Recognition of a bacterial EVE domain by a minibinder

The target is a bacterial protein containing an EVE domain. Its binding site combines helices, strands and loops rich in basic side chains with a patch of nonpolar residues.

Target sequence: MAHWLLKTEPEAFSLDDLKARGQEPWDGIRNYQARNFLRQMRVGDEVFIYHSRVPVPGIVGIARIVTEAHPDPTQFDPQSPYYDAGSSPADPRWDLVDIAYLAHCVPAVSLESLREMPEFADNPLVRKGNRLSIVPISESQWQAVLARVTLV

Starting binder: KEPSSDDDDYGDDEEFNRLDDLFNKKFHELLDYLKKKYPEKYKKNSKEINNKFNKLMSKLMYGQKVTTKDYDDFRKEVLKMAQ

In silico complex, binder last:
């Protein structure tokens, strides 16, 4: 089982939105490294949901990968902000995975707290300037966060 | 759910952002070139090509020094696989 962290802006799509829907296509990935991480994900992998672009960014909950990577239809929709006119259905450039809500982390684990955790010292999430929206999480990093929260 | 946001990062790493943008643009162009010129070799090797790209980008992501020469070396390896 591998672990990942998925960033989202809660104004666009929050953990509460995921809970209400139960399951969601994690679409709109347009960076090749991030897309290639999606292709490494397997059904049953558990992931952190991280809220970005808020006063207190951090890990707010967990979800499960429920599909393998497959074509992201937003690349073909001209009304989508993720439209890619150069992509075709015969050879799609961009993928998504579907995720299912598992739990809220109570309390949330802020970015500030993550920076103080020795397990995260080498993780790019706590490094200055890293913009990537998908971040690999080691087993020790996963367990260190879970030790600080109640899953509700 | 990948709207880009640099607002949560502690400070600005313009060199990381520049190289990330540059290498993604170059890789995009390389993939389009390979699909057009060497379609069968591209299909055969696409998984390895993408893995090699992520290995390079992981060095950058994890704070290792990565330069345009490192990308050029990667590109040479990929072109040899495709020929």
């Amino acid at each position: 089982m591998a672990h990942w962290l998925l960033k989202t802006e809660p104004e666009a799509f929050s953990l509460d939105d995921l809970k209400a829907r139960g399951q969601e296509p994690w679409d709109g990935i347009r960076n090749y490294q991030a897309r290639n991480f999606l292709r490494q994900m397997r059904v049953g992998d558990e992931v952190f949901i991280y809220h970005s672009r808020v006063p207190v960014p951090g890990i707010v909950g967990i979800a499960r990968i429920v599909t393998e990577a497959h074509p992201d239809p937003t690349q073909f929709d001209p009304q989508s902000p993720y439209y890619d006119a150069g992509s075709s259905p015969a050879d799609p450039r961009w993928d998504l995975v579907d995720i299912a809500y598992l739990a809220h982390c109570v309390p949330a684990v802020s970015l500030e707290s993550l920076r103080e955790m020795p397990e995260f010292a080498d993780n790019p999430l706590v490094r200055k300037g890293n913009r990537l929206s998908i971040v690999p999480i080691s087993e020790s990093q996963w367990q260190a966060v879970l030790a600080r929260v109640t899953l509700v | 759910k990948e709207p880009s946001s640099d607002d949560d990062d502690y400070g600005d790493d313009e060199e990381f952002n520049r190289l990330d943008d540059l290498f993604n643009k170059k890789f995009h162009e390389l993939l389009d070139y390979l699909k057009k010129k060497y379609p069968e070799k591209y299909k055969k090797n696409s998984k390895e090509i993408n893995n090699k790209f992520n290995k390079l980008m992981s060095k950058l992501m994890y704070g290792q020094k990565v330069t345009t020469k490192d990308y050029d070396d990667f590109r040479k390896e990929v072109l040899k696989m495709a020929q």

The 83-residue binder lays an acidic N-terminal loop and two helices across the site. The first helix faces target Tyr32, Arg93 and Arg131, and the second runs past target Gln33 toward Phe37 and Pro124. All structures and binding changes here are computed predictions, not experimental observations. Each design mutates the running best, initially the starting binder, and is compared with it.

Lys1Leu + Asp21Gln + Lys35Ser is predicted to leave the stability of the complex about unchanged. Binder Lys1 had packed against target Trp26 and paired with Glu24 and Asp27, whereas leucine finds no steady partner. The salt bridges from binder Asp21 to target Arg131 and binder Lys35 to target Asp91 also vanish. The contacts do not explain this tolerance, and the starting binder stays the running best.

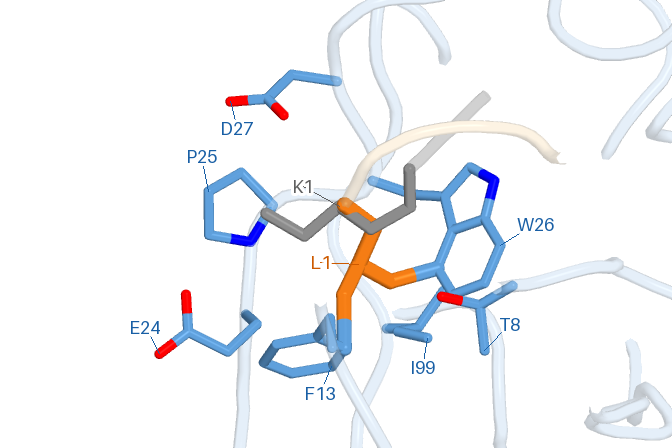
Lys1Leu near target Glu24, Trp26 and Asp27, with the old side chain gray, the new one orange and target residues blue. These views use one predicted model apiece and draw its polar contacts as dashes; the description keeps to bonds found in a majority of the models.

Pro3Arg + Asp12Glu + Asn50His is predicted to destabilize the complex. Binder Arg3 gains packing against target Glu9, and Glu12 remains peripheral. In the second helix, His50 keeps a hydrogen bond to target Arg35 but trades the contacts with Asn36 for packing on Tyr32. The ring may fit less well than the small amide.

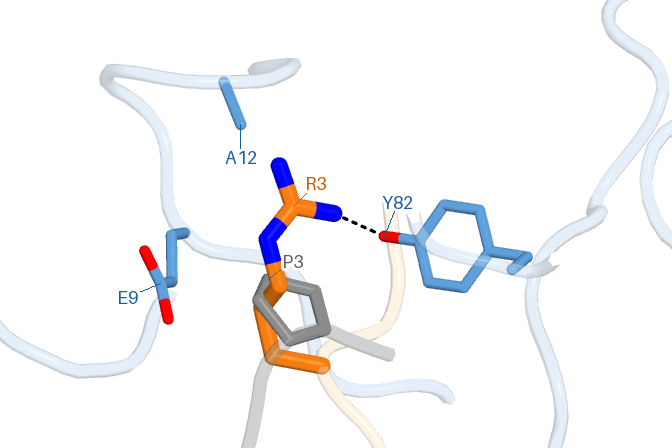
Pro3Arg beside target Glu9, Ala12 and Tyr82.

With Glu2Ser + Phe53Ile + Tyr62Asn, the complex is predicted to be greatly destabilized, and the binder shifts. Binder Ser2 loses the contacts with target Ile29 and Ser133, Ile53 only grazes target Tyr32, and Asn62 leaves target Pro124 for Arg127. Removing two aromatic rings plausibly weakens the seating of the second helix.

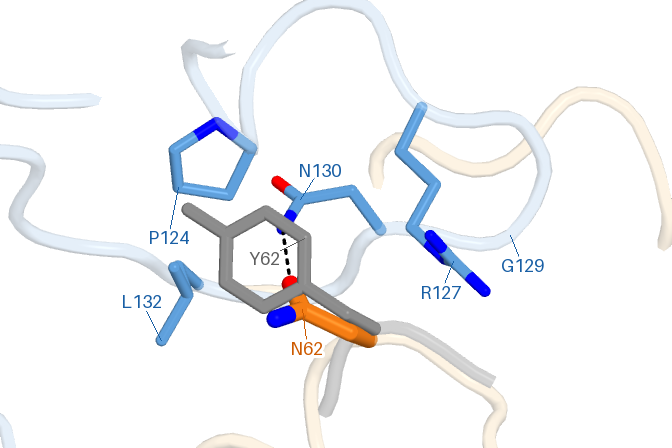
Tyr62Asn near target Pro124 and Arg127, with the old binder laid onto the new pose.

Asp12Leu + Phe27Asn + Tyr62Arg is predicted to destabilize the complex severely. Binder Leu12 adds little, while Asn27 scarcely reaches target Tyr32, against which phenylalanine had packed. Binder Arg62 gives up target Pro124 and bonds to Arg127 through its own backbone. Lost aromatic packing and added positive charge may both contribute.

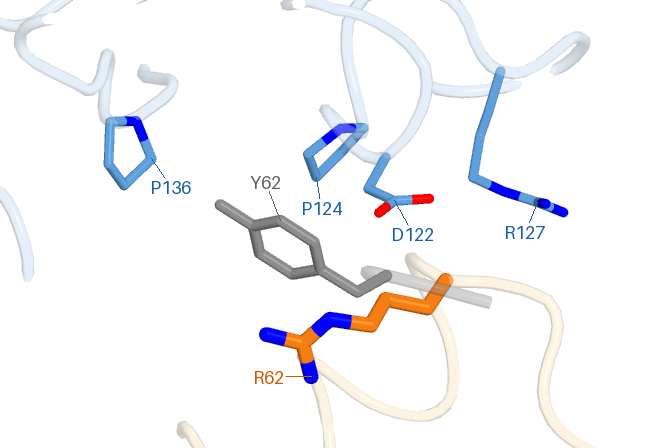
Tyr62Arg among target Asp122, Pro124 and Arg127.

For Asp13Leu + Tyr62Arg + Gly63Leu, the prediction is a destabilized complex. Binder Leu13 gains packing against target Gly129, but Arg62 again leaves target Pro124, and Leu63 has no lasting partner. The first helix also loses hydrogen bonds to target Arg131 and Tyr32, which the new packing apparently cannot offset.

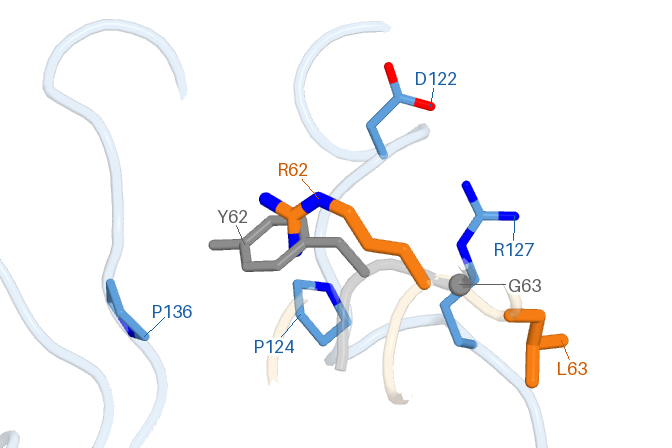
Tyr62Arg and Gly63Leu near target Asp122, Pro124 and Arg127.

Lys1Glu + Glu2Asp + Asn24Leu is predicted to destabilize the complex strongly, with a shift in pose. The binder's first two residues lose hold, probably in part because target Glu24 and Asp27 repel a glutamate. Binder Leu24 packs against target Tyr32 and Trp94 but cannot make asparagine's hydrogen bond to the Tyr32 backbone.

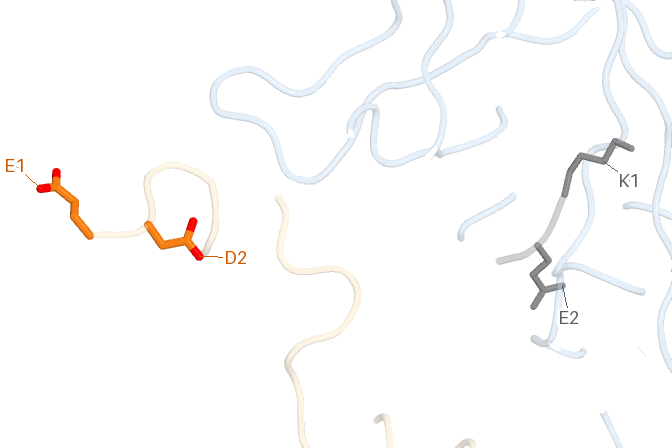
Lys1Glu and Glu2Asp, with the old binder laid onto the new pose and no target residue near enough to draw.

Lys1Glu + Phe16Ser + Asn24Leu is predicted to destabilize the complex greatly, and no reliable binding arrangement emerges. New contacts therefore cannot be assigned. Binder Phe16 had only brushed the target, so suspicion falls on the two mutations shared with the previous design, although their effects cannot be separated.

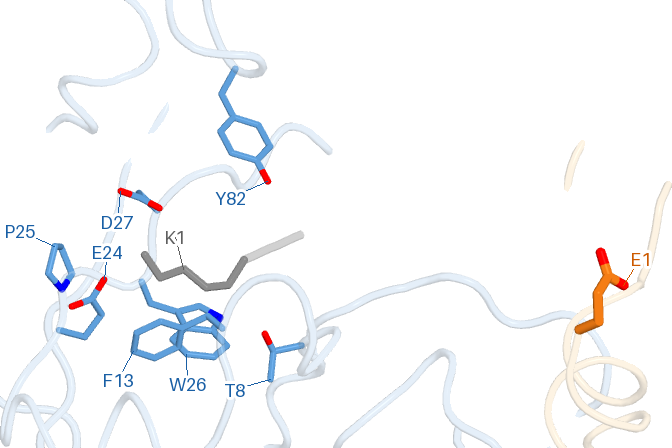
Lys1Glu laid onto the earlier design's pose, near target Glu24, Trp26 and Asp27.

Asp9Lys + Asp13Phe + Met57Lys brings a large predicted destabilization. Binder Phe13 gains packing against target Lys128 and Gly129, Lys57 still rests on target Gln33, and Lys9 has no steady partner. Binder Asp8, however, lets go of target Ser52, Arg53 and Pro57. Removing two acids and adding two lysines probably suits this basic surface poorly.

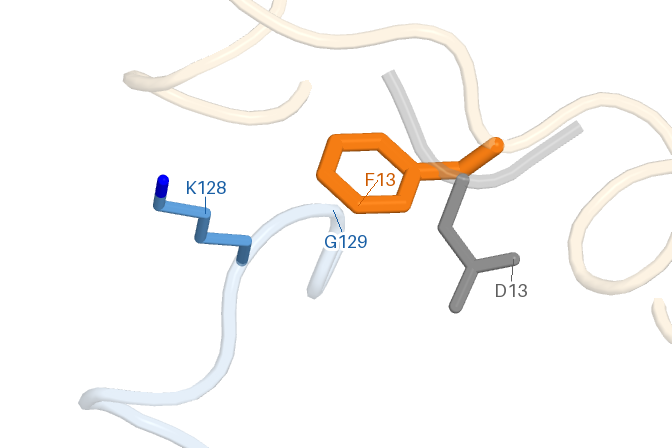
Asp13Phe beside target Lys128 and Gly129.

Asp6Ser + Asn24Asp + Ser58Asp is predicted neither to stabilize nor to destabilize the complex appreciably. Binder Asp24 keeps the hydrogen bond to the backbone of target Tyr32 and adds one to Asn31. Binder Asp58 bonds to target Gln33, while Ser6 stays marginal. Such bonds may gain little over bonds to water, and the mutations are not kept.

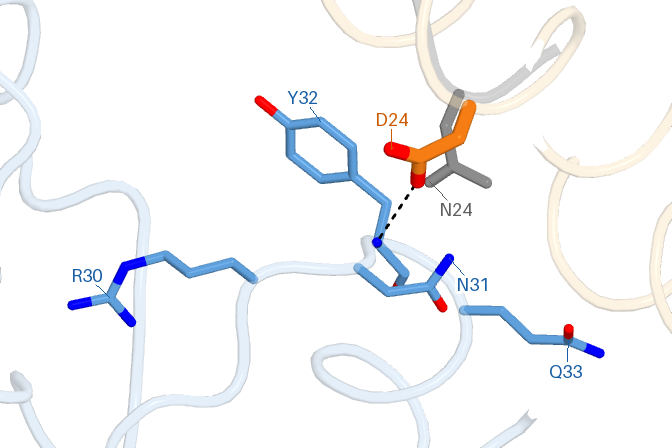
Asn24Asp beside target Asn31, Tyr32 and Gln33.

Ser58Asp + Met61Trp + Tyr62Asp is predicted to leave the complex much less stable. Binder Asp58 again bonds to target Gln33. Binder Trp61 covers the methionine's patch on the target (Phe37, Pro124, Leu132 and Val135) and reaches Pro136, while Asp62 leaves Pro124. Polar links to target Arg131 are lost elsewhere, so the bulky indole may be disturbing the fit.

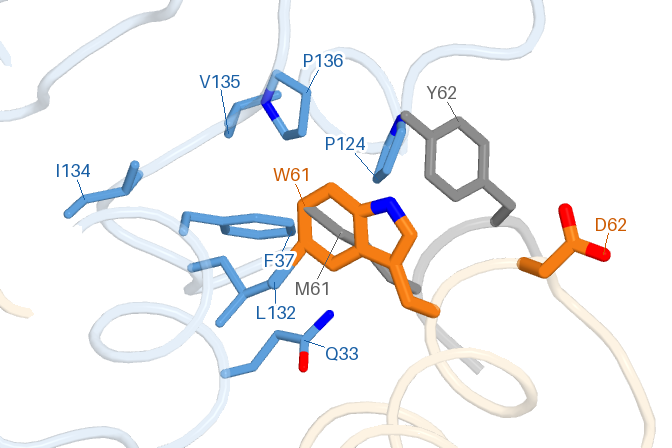
Met61Trp and Tyr62Asp by target Phe37, Pro124, Leu132 and Val135.

Phe16Asn + Asp21Ala + Gly63Glu is predicted to destabilize the complex. Binder positions 16 and 63 contribute little before or after, while Ala21 forfeits the salt bridge to target Arg131. That bridge was dispensable with glutamine, so the accompanying losses may matter: binder Asn17 stops bonding to Arg131, and Met61 withdraws from target Phe37 and Val135.

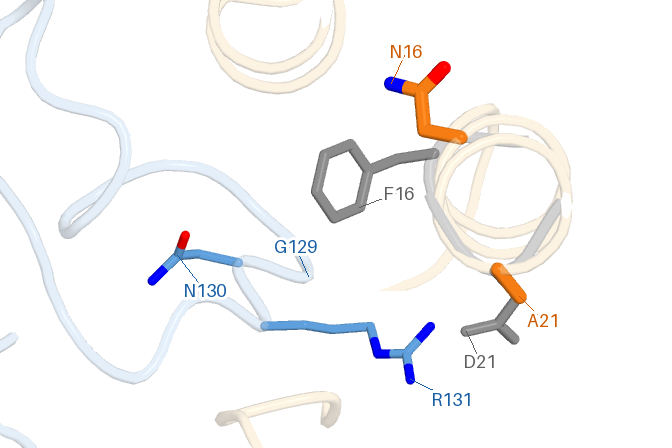
Phe16Asn and Asp21Ala near target Gly129, Asn130 and Arg131.

Asp9Ser + Tyr10Glu + Tyr62Glu has essentially no predicted effect on stability. Binder Ser9 gains a hydrogen bond to the backbone of target Asn130, and Glu10 replaces tyrosine's packing and hydrogen bond with a salt bridge to target Arg115. These may balance the packing lost at binder positions 53, 61 and 62. Neither tyrosine appears indispensable, but the running best stands.

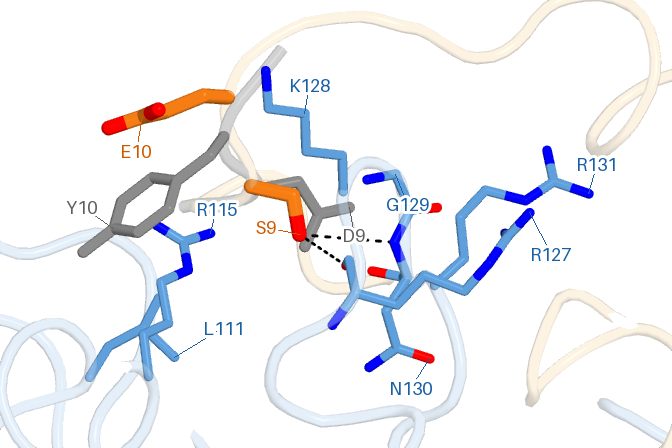
Tyr10Glu and Asp9Ser near target Arg115, Lys128 and Asn130.

Asp21Arg + Phe27Trp + Lys35His is predicted to destabilize the complex. Binder Trp27 still packs against target Tyr32, and His35 swaps a salt bridge with target Asp91 for a hydrogen bond. Binder Arg21 cannot pair with target Arg131, and binder Asn17 loses that partner too, suggesting repulsion between the arginines.

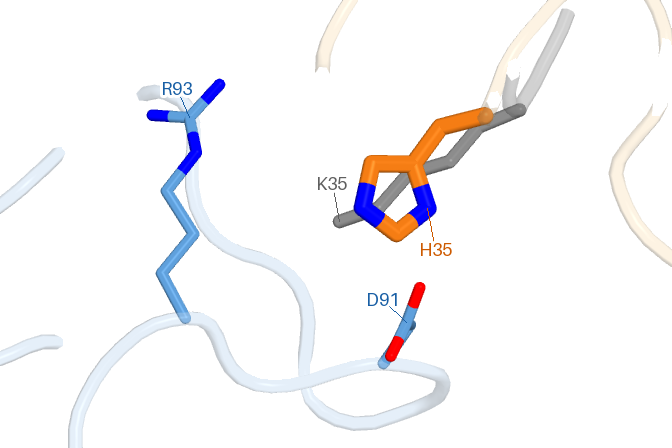
Lys35His beside target Asp91 and Arg93.

Asp7Glu + Asp8Ser + Asn24Asp is predicted to stabilize the complex and becomes the running best. The longer binder Glu7 forms a salt bridge with target Arg53, which aspartate had barely reached. Binder Ser8 moves from target Ser52 and Pro57 to Gly129 and Asn130, and Asp24 again adds a bond to target Asn31. Since Asn24Asp earlier appeared in a neutral design, the rearranged loop is the likelier source of the gain.

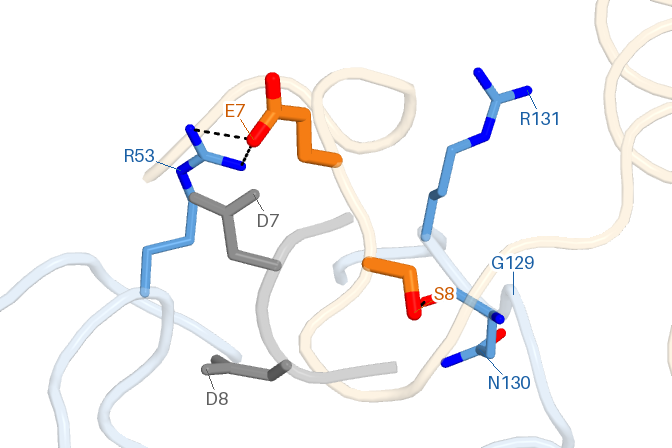
Asp8Ser and Asp7Glu near target Arg53, Gly129 and Asn130, with the old binder laid onto the new pose.

Against this new running best, Lys1Ser + Met57Asn + Tyr62Phe is predicted to destabilize the complex. Binder Asn57 and Phe62 preserve the packing against target Gln33 and Pro124. Binder Ser1 abandons target Glu24, Trp26 and Asp27, and neighboring Glu2 loses contacts too. A loosened N-terminus is a plausible cause, although the earlier design with leucine there was tolerated.

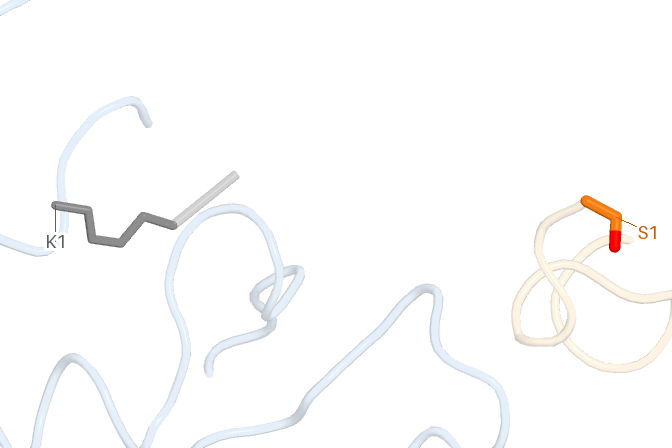
Lys1Ser, with the old binder laid onto the new pose and no target residue within drawing range.

Lys1Asp + Glu7Asn + Phe53Lys is predicted to destabilize the complex severely, leaving no trustworthy pose to inspect. The mutations remove the binder side chains that paired with target Glu24, Asp27 and Arg53, along with a ring that rested on target Tyr32. Any of these could contribute, as could placing another acid at the N-terminus.

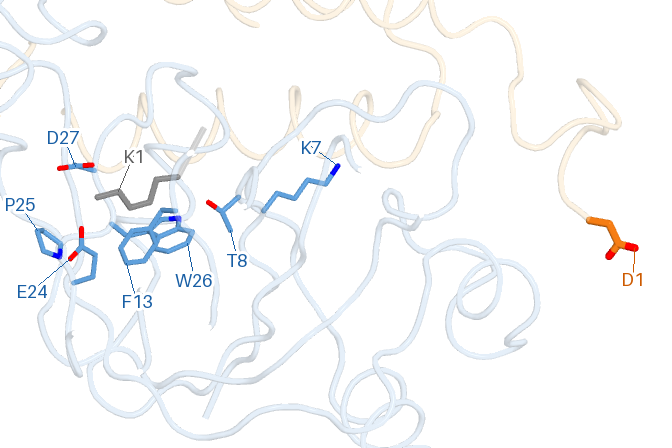
Lys1Asp laid onto the earlier design's pose, near target Glu24, Trp26 and Asp27.

For Asp20Trp + Asp24Asn + Met61Ile, the model predicts destabilization. Binder Trp20 exchanges a salt bridge with target Arg131 for broad packing, while Asn24 no longer bonds to target Asn31 or Tyr32. Binder Ile61 keeps target Pro124 and Leu132 but loses Phe37 and Val135, perhaps because a branched side chain lacks methionine's reach.

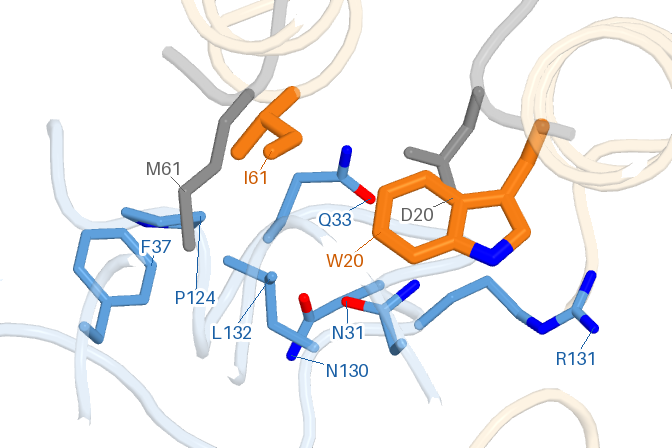
Met61Ile and Asp20Trp near target Phe37, Pro124, Arg131 and Leu132.

Ser4Gly + Ser5Ala + Leu31Phe is predicted to destabilize the complex. Binder Gly4 loses serine's packing against target Asn31 and Leu132, and Ala5 loses a backbone hydrogen bond to target Arg131. Binder Phe31 packs against target Arg93, whereas leucine had rested on Tyr32. A more flexible loop and poorer cover of that tyrosine are both possible causes.

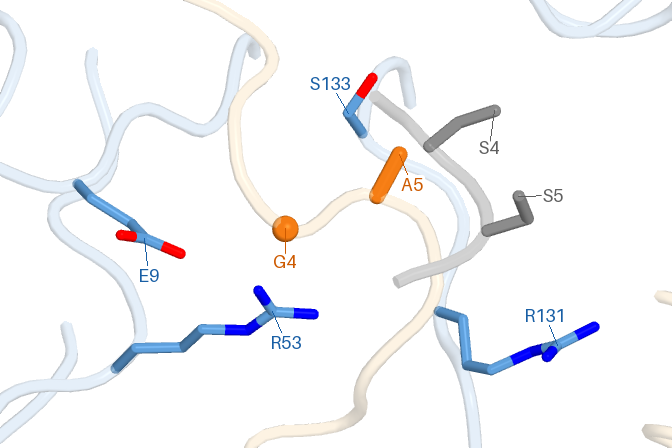
Ser4Gly and Ser5Ala near target Glu9, Arg53 and Arg131, with the old binder laid onto the new pose.

Glu2Pro + Phe16Lys + Met57Ala is predicted to stabilize the complex and becomes the running best. Binder Glu2 had bonded to target Ser52 and Ser133 but sat close to the like-charged Glu9. Proline removes that charge and packs against target Gly28 and Ile29, while binder Pro3 and Ser4 engage Glu9. Binder Lys16 remains peripheral, and Ala57 still meets target Gln33. Relieved repulsion and a stiffer loop may explain the gain, though no mutation is tested alone.

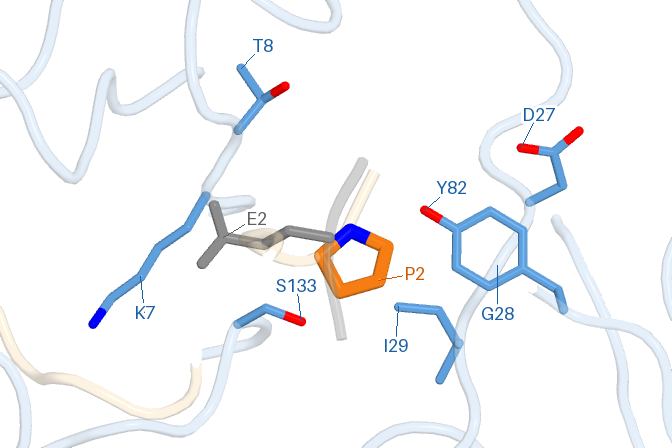
Glu2Pro beside target Lys7, Gly28 and Ile29.

This design is the best overall and has a confidently modelled interface. It carries Glu2Pro + Asp7Glu + Asp8Ser + Phe16Lys + Asn24Asp + Met57Ala and is predicted to form a more stable complex than the starting binder.

Final binder: KPPSSDESDYGDDEEKNRLDDLFDKKFHELLDYLKKKYPEKYKKNSKEINNKFNKLASKLMYGQKVTTKDYDDFRKEVLKMAQ

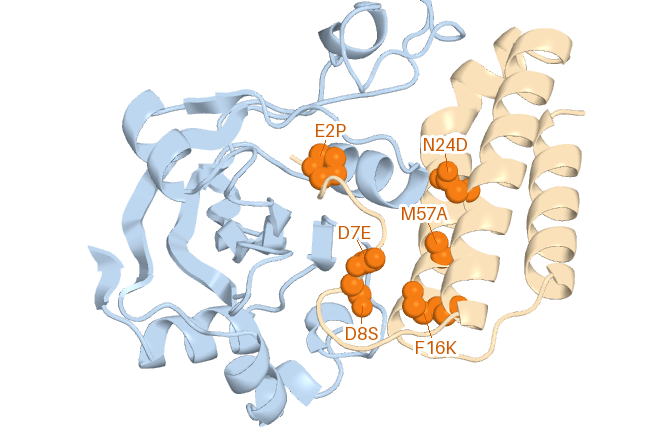
The final complex, with the target pale blue, the binder pale orange and side chains that differ from the start as orange spheres.

The predictions favor a binder whose N-terminal loop follows the target's local charges: lysine at position 1 for target Glu24 and Asp27, proline at 2 against target Ile29, glutamate at 7 to reach target Arg53, and small serines at 4, 5 and 8. Along the helices, they favor binder Phe27, His28, Leu31 and Phe53 around target Tyr32, with aspartate at 24 accepting a hydrogen bond from its backbone. Binder Asn17 and Asp21 suit target Arg131, while the amides of binder Asn50 and Asn54 suit target Gln33, Arg35 and Asn36. Flexible methionine at 61 fits the target's nonpolar patch, and alanine suffices at 57.

The predictions disfavor an acid at binder position 1, arginine at 21 or 62, leucine at 24, loss of the rings at 27 and 53, and bulky or branched replacements at 61. Because the mutations come in groups, each of these preferences is an inference, firmest where it recurs across designs.